Q: How can a binder cover exposed hydrophobic side chains when lysines and arginines lie right beside them? That is the problem at this largely helical site on a double zinc ribbon protein.

The target sequence is: MKMMNNEEAMVELHECFNCLRFRSDLSVLNYKKALVLAIKALRKQIPMKPNNIKDILDFSGNYYTSRGNCPMCGRERVSKSDLYCDKCGQKFDWE

The starting minibinder, 63 residues long, is: NNKIIVKILADIALALLEIYAEEKGIEGSEKAKKMKKEILKSAEKGEESIFKALDKLEKFINQ

Here is the predicted structure of the unmutated complex.
């Protein structure tokens, strides 16, 4: 089974959206809206680096963790242990 | 890398603006032209900017 990554899926869904672009009847409007929603959700699965990353040290001065802000919605106090923003669903890249 | 995602997000933001403008009867108005220009400027700034612009547009339309 071949696997499609999230960026490739966004491209394919955008192609579907464009196939419907010239149609304006009500039956197509919901398809367009659903495709936009799906494309936005897929973008959130592509990792983004948090903003304002700060490293936190333990009592001995050794690295403990990192914290920052969600780059998509601005949610404060996201932690390196968080894979996703609990407010907006954006996936993080802590690397 | 980011260019294709920026293009996709900009295209769907412009399409949403078209739908909104038709529903409100403001196609070709100065307001619609200004909103289009802001979307295009956001796309020029990069992927994060255009995503935020798209998200803001959707919230505005759905209120």

A: It begins by presenting two helices. On binder helix 1, Ile5, Ile8, Ile12, Ala15 and Leu16 cover a surface that includes target Met10, Phe17 and Val36, while Asp11 hydrogen-bonds to target His14. Helix 3 adds Phe51, Leu54 and acidic residues that pair with target Lys40 and Arg43. All structures and binding changes discussed here are computational predictions, not experimental observations. Each candidate is compared with its parent, the best design up to that point.

Q: What does the mutation I4R do on helix 1?

A: Predicted affinity decreases. Ile4 only grazes target Glu7 and Val11, yet with arginine the binder cannot be placed reliably. Such light contacts do not explain the loss, and Ile4 stays.

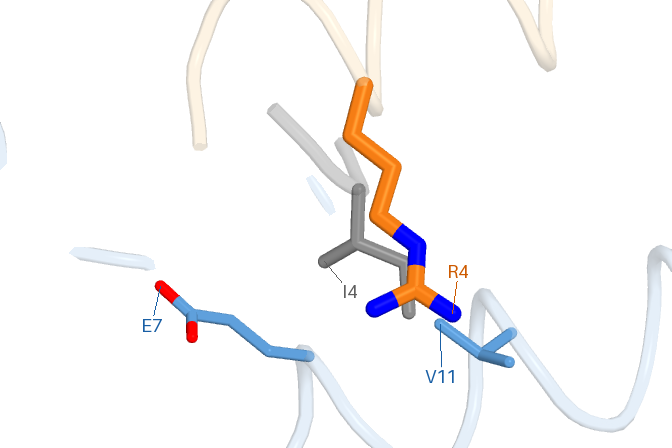
I4R beside target Glu7 and Val11, with the old side chain in gray, the new one in orange and target residues in blue. The close-ups each come from a single predicted structure, whose polar contacts are dashed; some don't hold up in repeat predictions, and the text doesn't count them.

Q: What about I5M with L9Y, on the same helix?

A: This candidate scores above the parent and replaces it. Met5 trades isoleucine's contacts with target Glu7 and Arg43 for Met10. Where Leu9 only brushes target Met10 and Ile39, Tyr9 rests against Arg43, a plausible partner for an aromatic ring. Elsewhere, binder Lys52 gains a hydrogen bond to the target Pro71 backbone, while Ile12 loses target Val36 and Ile39. Neither mutation can be credited alone.

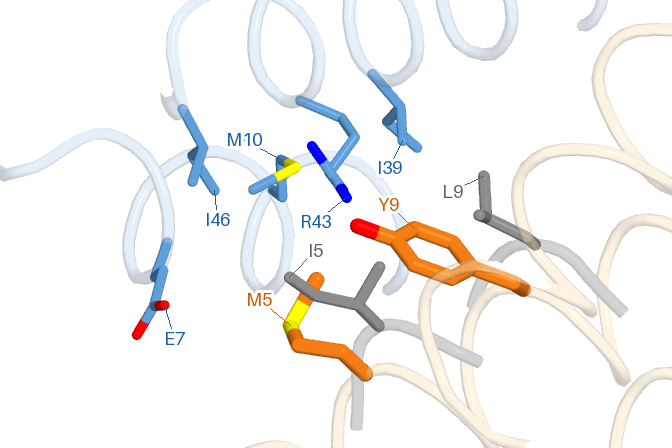
I5M and L9Y among target Glu7, Met10, Ile39, Arg43 and Ile46.

Q: How does N62Q fare, at the end of helix 3?

A: It is predicted to be strongly deleterious. Asn62 hardly reaches target Lys33, and glutamine adds just a methylene, yet the binding mode becomes uncertain. The contacts offer no clear reason.

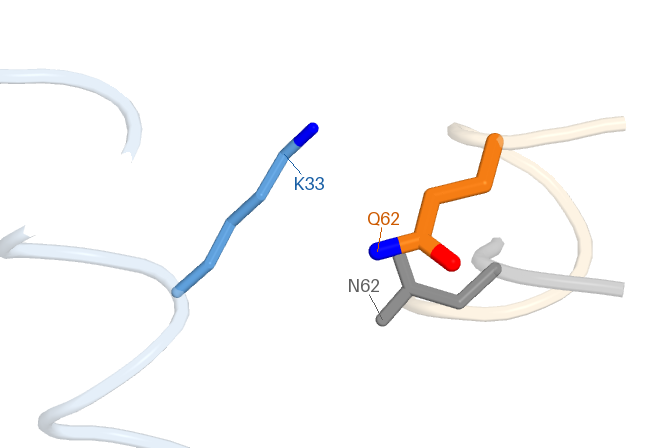
N62Q near target Lys33.

Q: And reversing a charge on helix 3 with K59D?

A: Predicted affinity decreases sharply. Lys59 sits near target Lys44, so an acid might be expected to relieve repulsion, but the candidate has no dependable docked structure. A nearby like charge is a poor guide here.

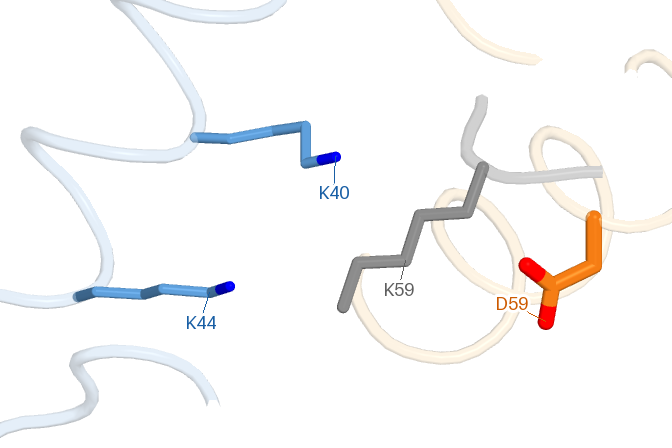
K59D laid onto the parent's pose, with target Lys40 and Lys44.

Q: What if K59L is combined with E58D?

A: The pair scores far below the parent. Glu58 lies against target Val36 and forms a salt bridge with Lys40, which a shorter aspartate may struggle to reach. That remains an inference, since the new geometry is uncertain and Lys59 changes too.

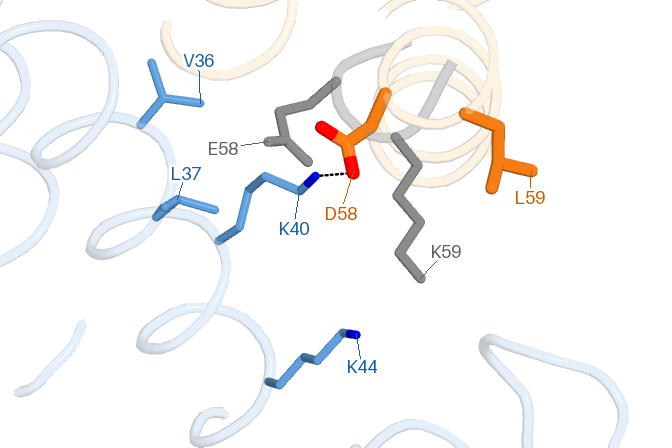
E58D and K59L with target Val36, Leu37, Lys40 and Lys44.

Q: Back on helix 1, what happens with D11S and A15L?

A: There is a large decrease in predicted affinity. In the parent, Asp11 hydrogen-bonds to target His14 and pairs with Arg21, while Ala15 sits against target Phe17. Serine removes the charge and leucine adds bulk. Either could matter, but there is no trustworthy arrangement to inspect.

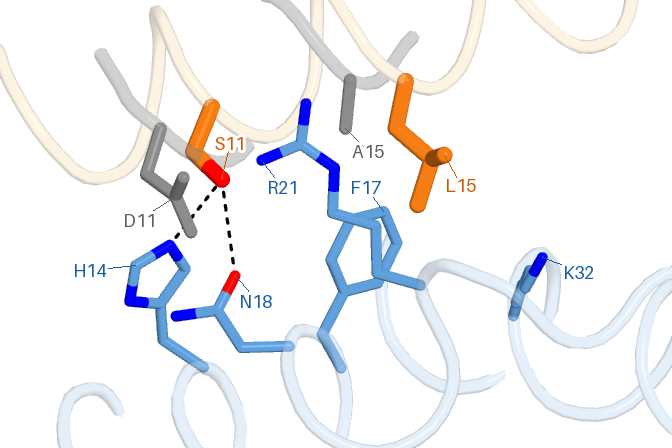
D11S and A15L with target His14, Phe17, Asn18, Arg21 and Lys32.

Q: Farther along that helix, what does I19F do?

A: It scores far below the parent, which still carries only I5M and L9Y. Ile19 just skims target Lys32, and with phenylalanine the binder's placement is unresolved. Why the ring is so costly is unclear.

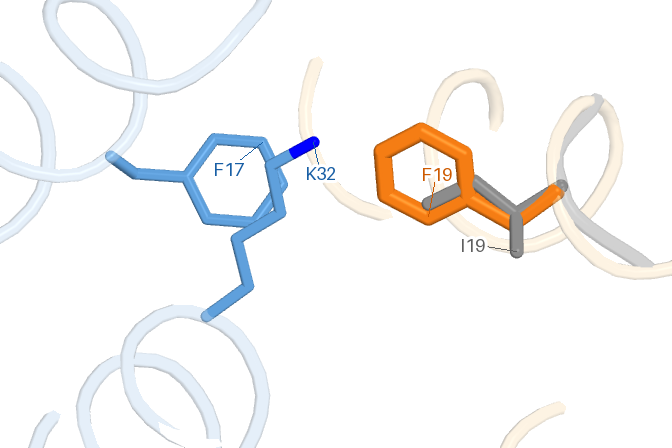
I19F laid onto the parent's pose, with target Phe17 and Lys32.

Q: L16D puts a charge into the hydrophobic face of helix 1. What follows?

A: Predicted affinity increases, and this becomes the parent. Leu16 contacts target Val36; Asp16 keeps that contact and adds a salt bridge to Lys40. An acid probably suits this border between nonpolar and basic surface. The binder also shifts, so that Ile12 regains target Val36 and Ile39 and Tyr9 meets Met10, although binder Glu47 loses its salt bridge to Arg43.

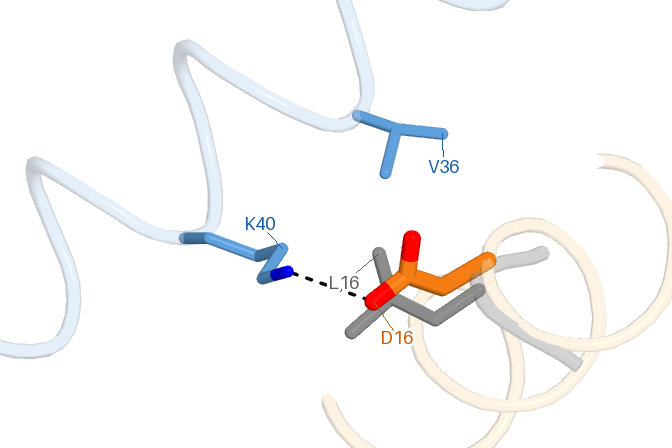
L16D with target Val36 and Lys40, the old binder laid onto the new pose.

Q: How about D11L on helix 1 with F51Y on helix 3?

A: Together they are predicted to be strongly deleterious. Leu11 still touches target His14 but gives up the hydrogen bond and the Arg21 salt bridge. Tyr51 contacts target Met48 and Met72 just as phenylalanine does. Binder Glu18 picks up Arg21, while Ile8 and Ile12 lose some packing. Position 11 is the likelier cause, though this pair cannot establish that.

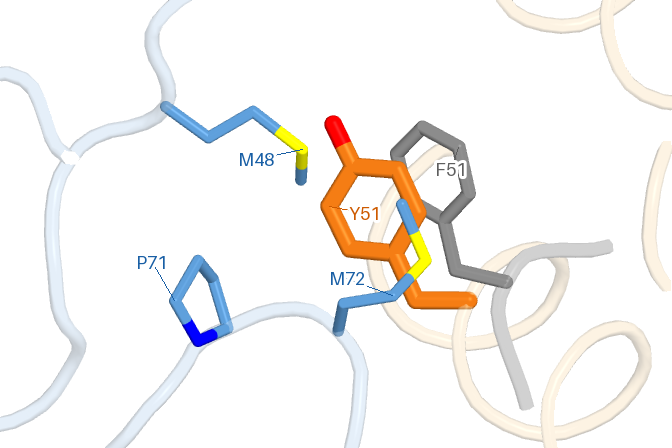
F51Y with target Met48, Pro71 and Met72.

Q: And D11I by itself?

A: Predicted affinity decreases steeply. Ile11 lies against target His14 and Phe17, but cannot supply aspartate's hydrogen bond or salt bridge. Because this mutation stands alone, it more directly suggests that added nonpolar contact cannot replace those polar interactions.

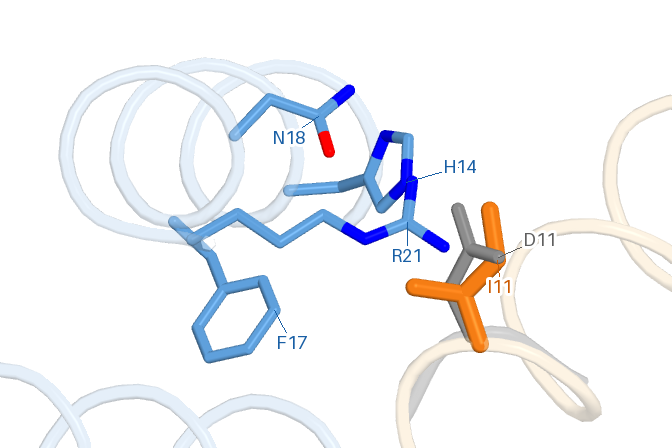
D11I with target His14, Phe17, Asn18 and Arg21.

Q: What does A15K do, one helical turn along?

A: It scores far below the parent. Lys15 keeps alanine's contact with target Phe17 and extends to Val36 and Lys32. This brings positive charges together, so repulsion, extra bulk or both may be responsible.

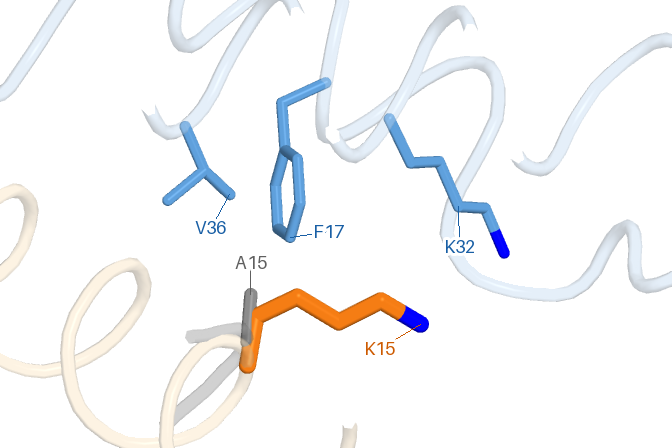
A15K with target Phe17, Lys32 and Val36.

Q: What happens when I19F appears on this parent, together with K41E?

A: The combination is predicted to be neutral, and the parent stays. Ile19 contacts target Lys33, whereas Phe19 spreads over Leu29, Lys32, Lys33 and Val36. Losses may offset that gain: binder Ile12 leaves target Phe17, Asp16 leaves Val36, and Glu23 loses its salt bridge to Lys33. Position 41, on helix 2, makes no lasting target contact either way. The contrast with I19F alone could reflect the changed parent or K41E.

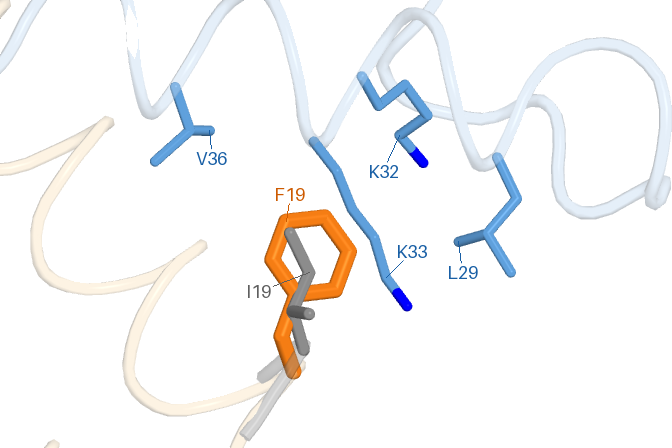
I19F with target Leu29, Lys32, Lys33 and Val36.

Q: What about D55S on helix 3?

A: Predicted affinity increases greatly, and the mutation is carried forward. Asp55 rests against target Cys73, while Ser55 nestles against Met72 and hydrogen-bonds to the backbone of Pro71 and Met72. A small hydroxyl probably suits this loop because it can donate a hydrogen bond as well as accept one, unlike a carboxylate. Binder Phe51 also gains contact with target Arg43, and Leu54 with Met72, although binder Lys7 now lies near the similarly charged target Arg21.

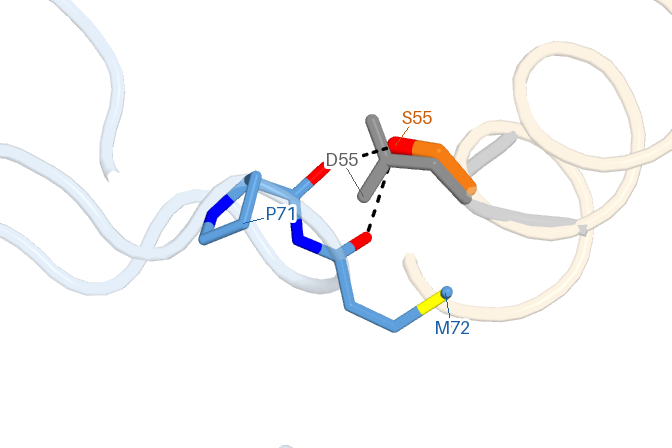
D55S with target Pro71 and Met72, the old binder laid onto the new pose.

Q: Next door, L54I exchanges isomers. How does that compare?

A: It scores below the parent. Leu54 touches target Arg43 and Met72, but Ile54 holds no consistent contact. The binder shifts, with Tyr9 moving from target Met10 toward Lys40 and Met72, and Asp16 no longer resting against Lys40. Branching closer to the backbone may deprive position 54 of the shape it needs.

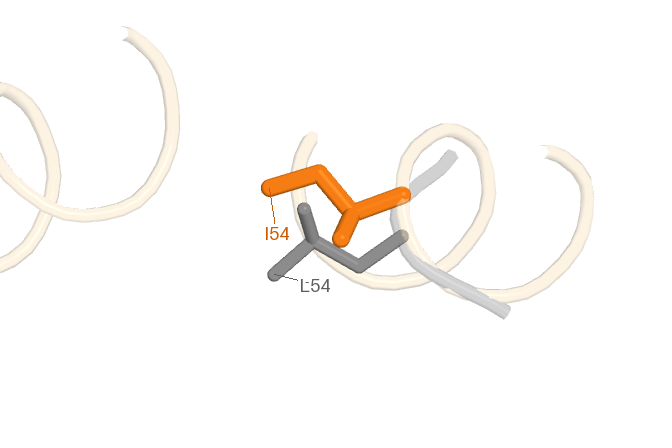
L54I, the old binder laid onto the new pose, with no target residue close enough to be drawn.

Q: And A15Q with I19V on helix 1?

A: They are predicted to be deleterious. Gln15 keeps alanine's contact with target Phe17, but the shorter Val19 loses isoleucine's hold on Lys33 and Val36. On helix 3, Phe51 loses target Arg43, Leu54 loses Met72, and Ser55 loses its hydrogen bond to Pro71. The effects of the two mutations cannot be separated.

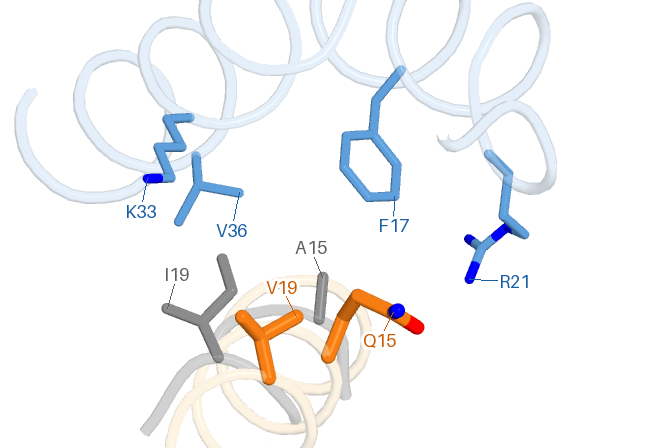
A15Q and I19V with target Phe17, Arg21, Lys33 and Val36.

Q: What does K59Q do on helix 3?

A: Predicted affinity is essentially unchanged, so Lys59 stays. Both side chains lie against target Cys73, which suggests that the positive charge is dispensable in this parent.

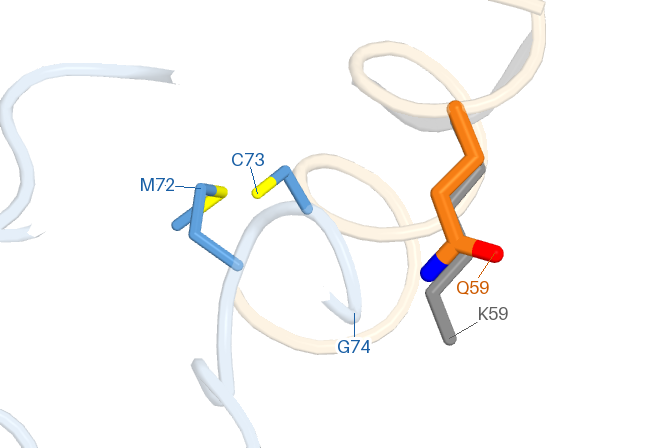
K59Q with target Met72, Cys73 and Gly74.

Q: Which design is best overall?

A: The one carrying I5M, L9Y, L16D and D55S. It scores far above the starting design, and its interface is predicted with confidence.

Its sequence is: NNKIMVKIYADIALADLEIYAEEKGIEGSEKAKKMKKEILKSAEKGEESIFKALSKLEKFINQ

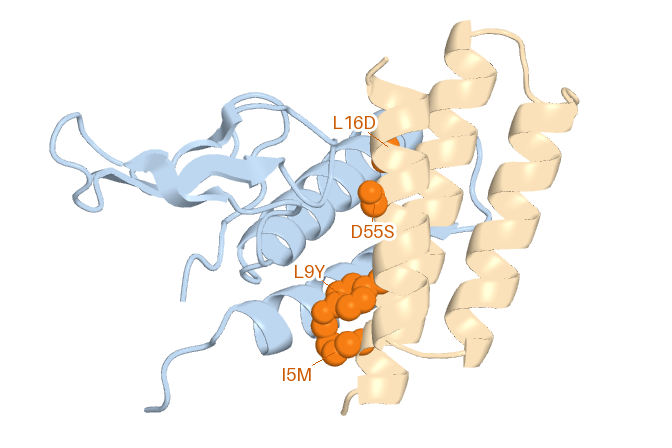
The final complex, with the target in pale blue, the binder in pale orange and the side chains changed by I5M, L9Y, L16D and D55S as orange spheres.

Q: So what does this target want from a binder?

A: The predictions favor hydrophobic packing bordered by well-placed acids. On helix 1, Met5, Ile8 and Ile12 cover target Met10, Val11, Phe17, Val36 and Ile39, while Tyr9 reaches Arg43 and Ile46. Binder Asp11 engages target His14 and Arg21, Asp16 pairs with Lys40, and Glu23 with Lys33. Single mutations support the acids at positions 11 and 16.

On helix 3, they favor a small hydrogen-bond donor at position 55, facing the backbone of the target's Pro71 and Met72. Around it, aromatic Phe51 and aliphatic Leu54 cover target Arg43, Met48 and Met72, and Glu58 pairs with target Lys44.

They disfavor hydrophobic replacements for binder Asp11, isoleucine at 54 and lysine at 15, where alanine remains the safest choice. Arginine at 4, aspartate at 59 and glutamine at 62 also fare poorly in the parents where they appear, for unclear reasons. At position 19, isoleucine suffices, as a larger ring can touch more of the target without any predicted gain in affinity.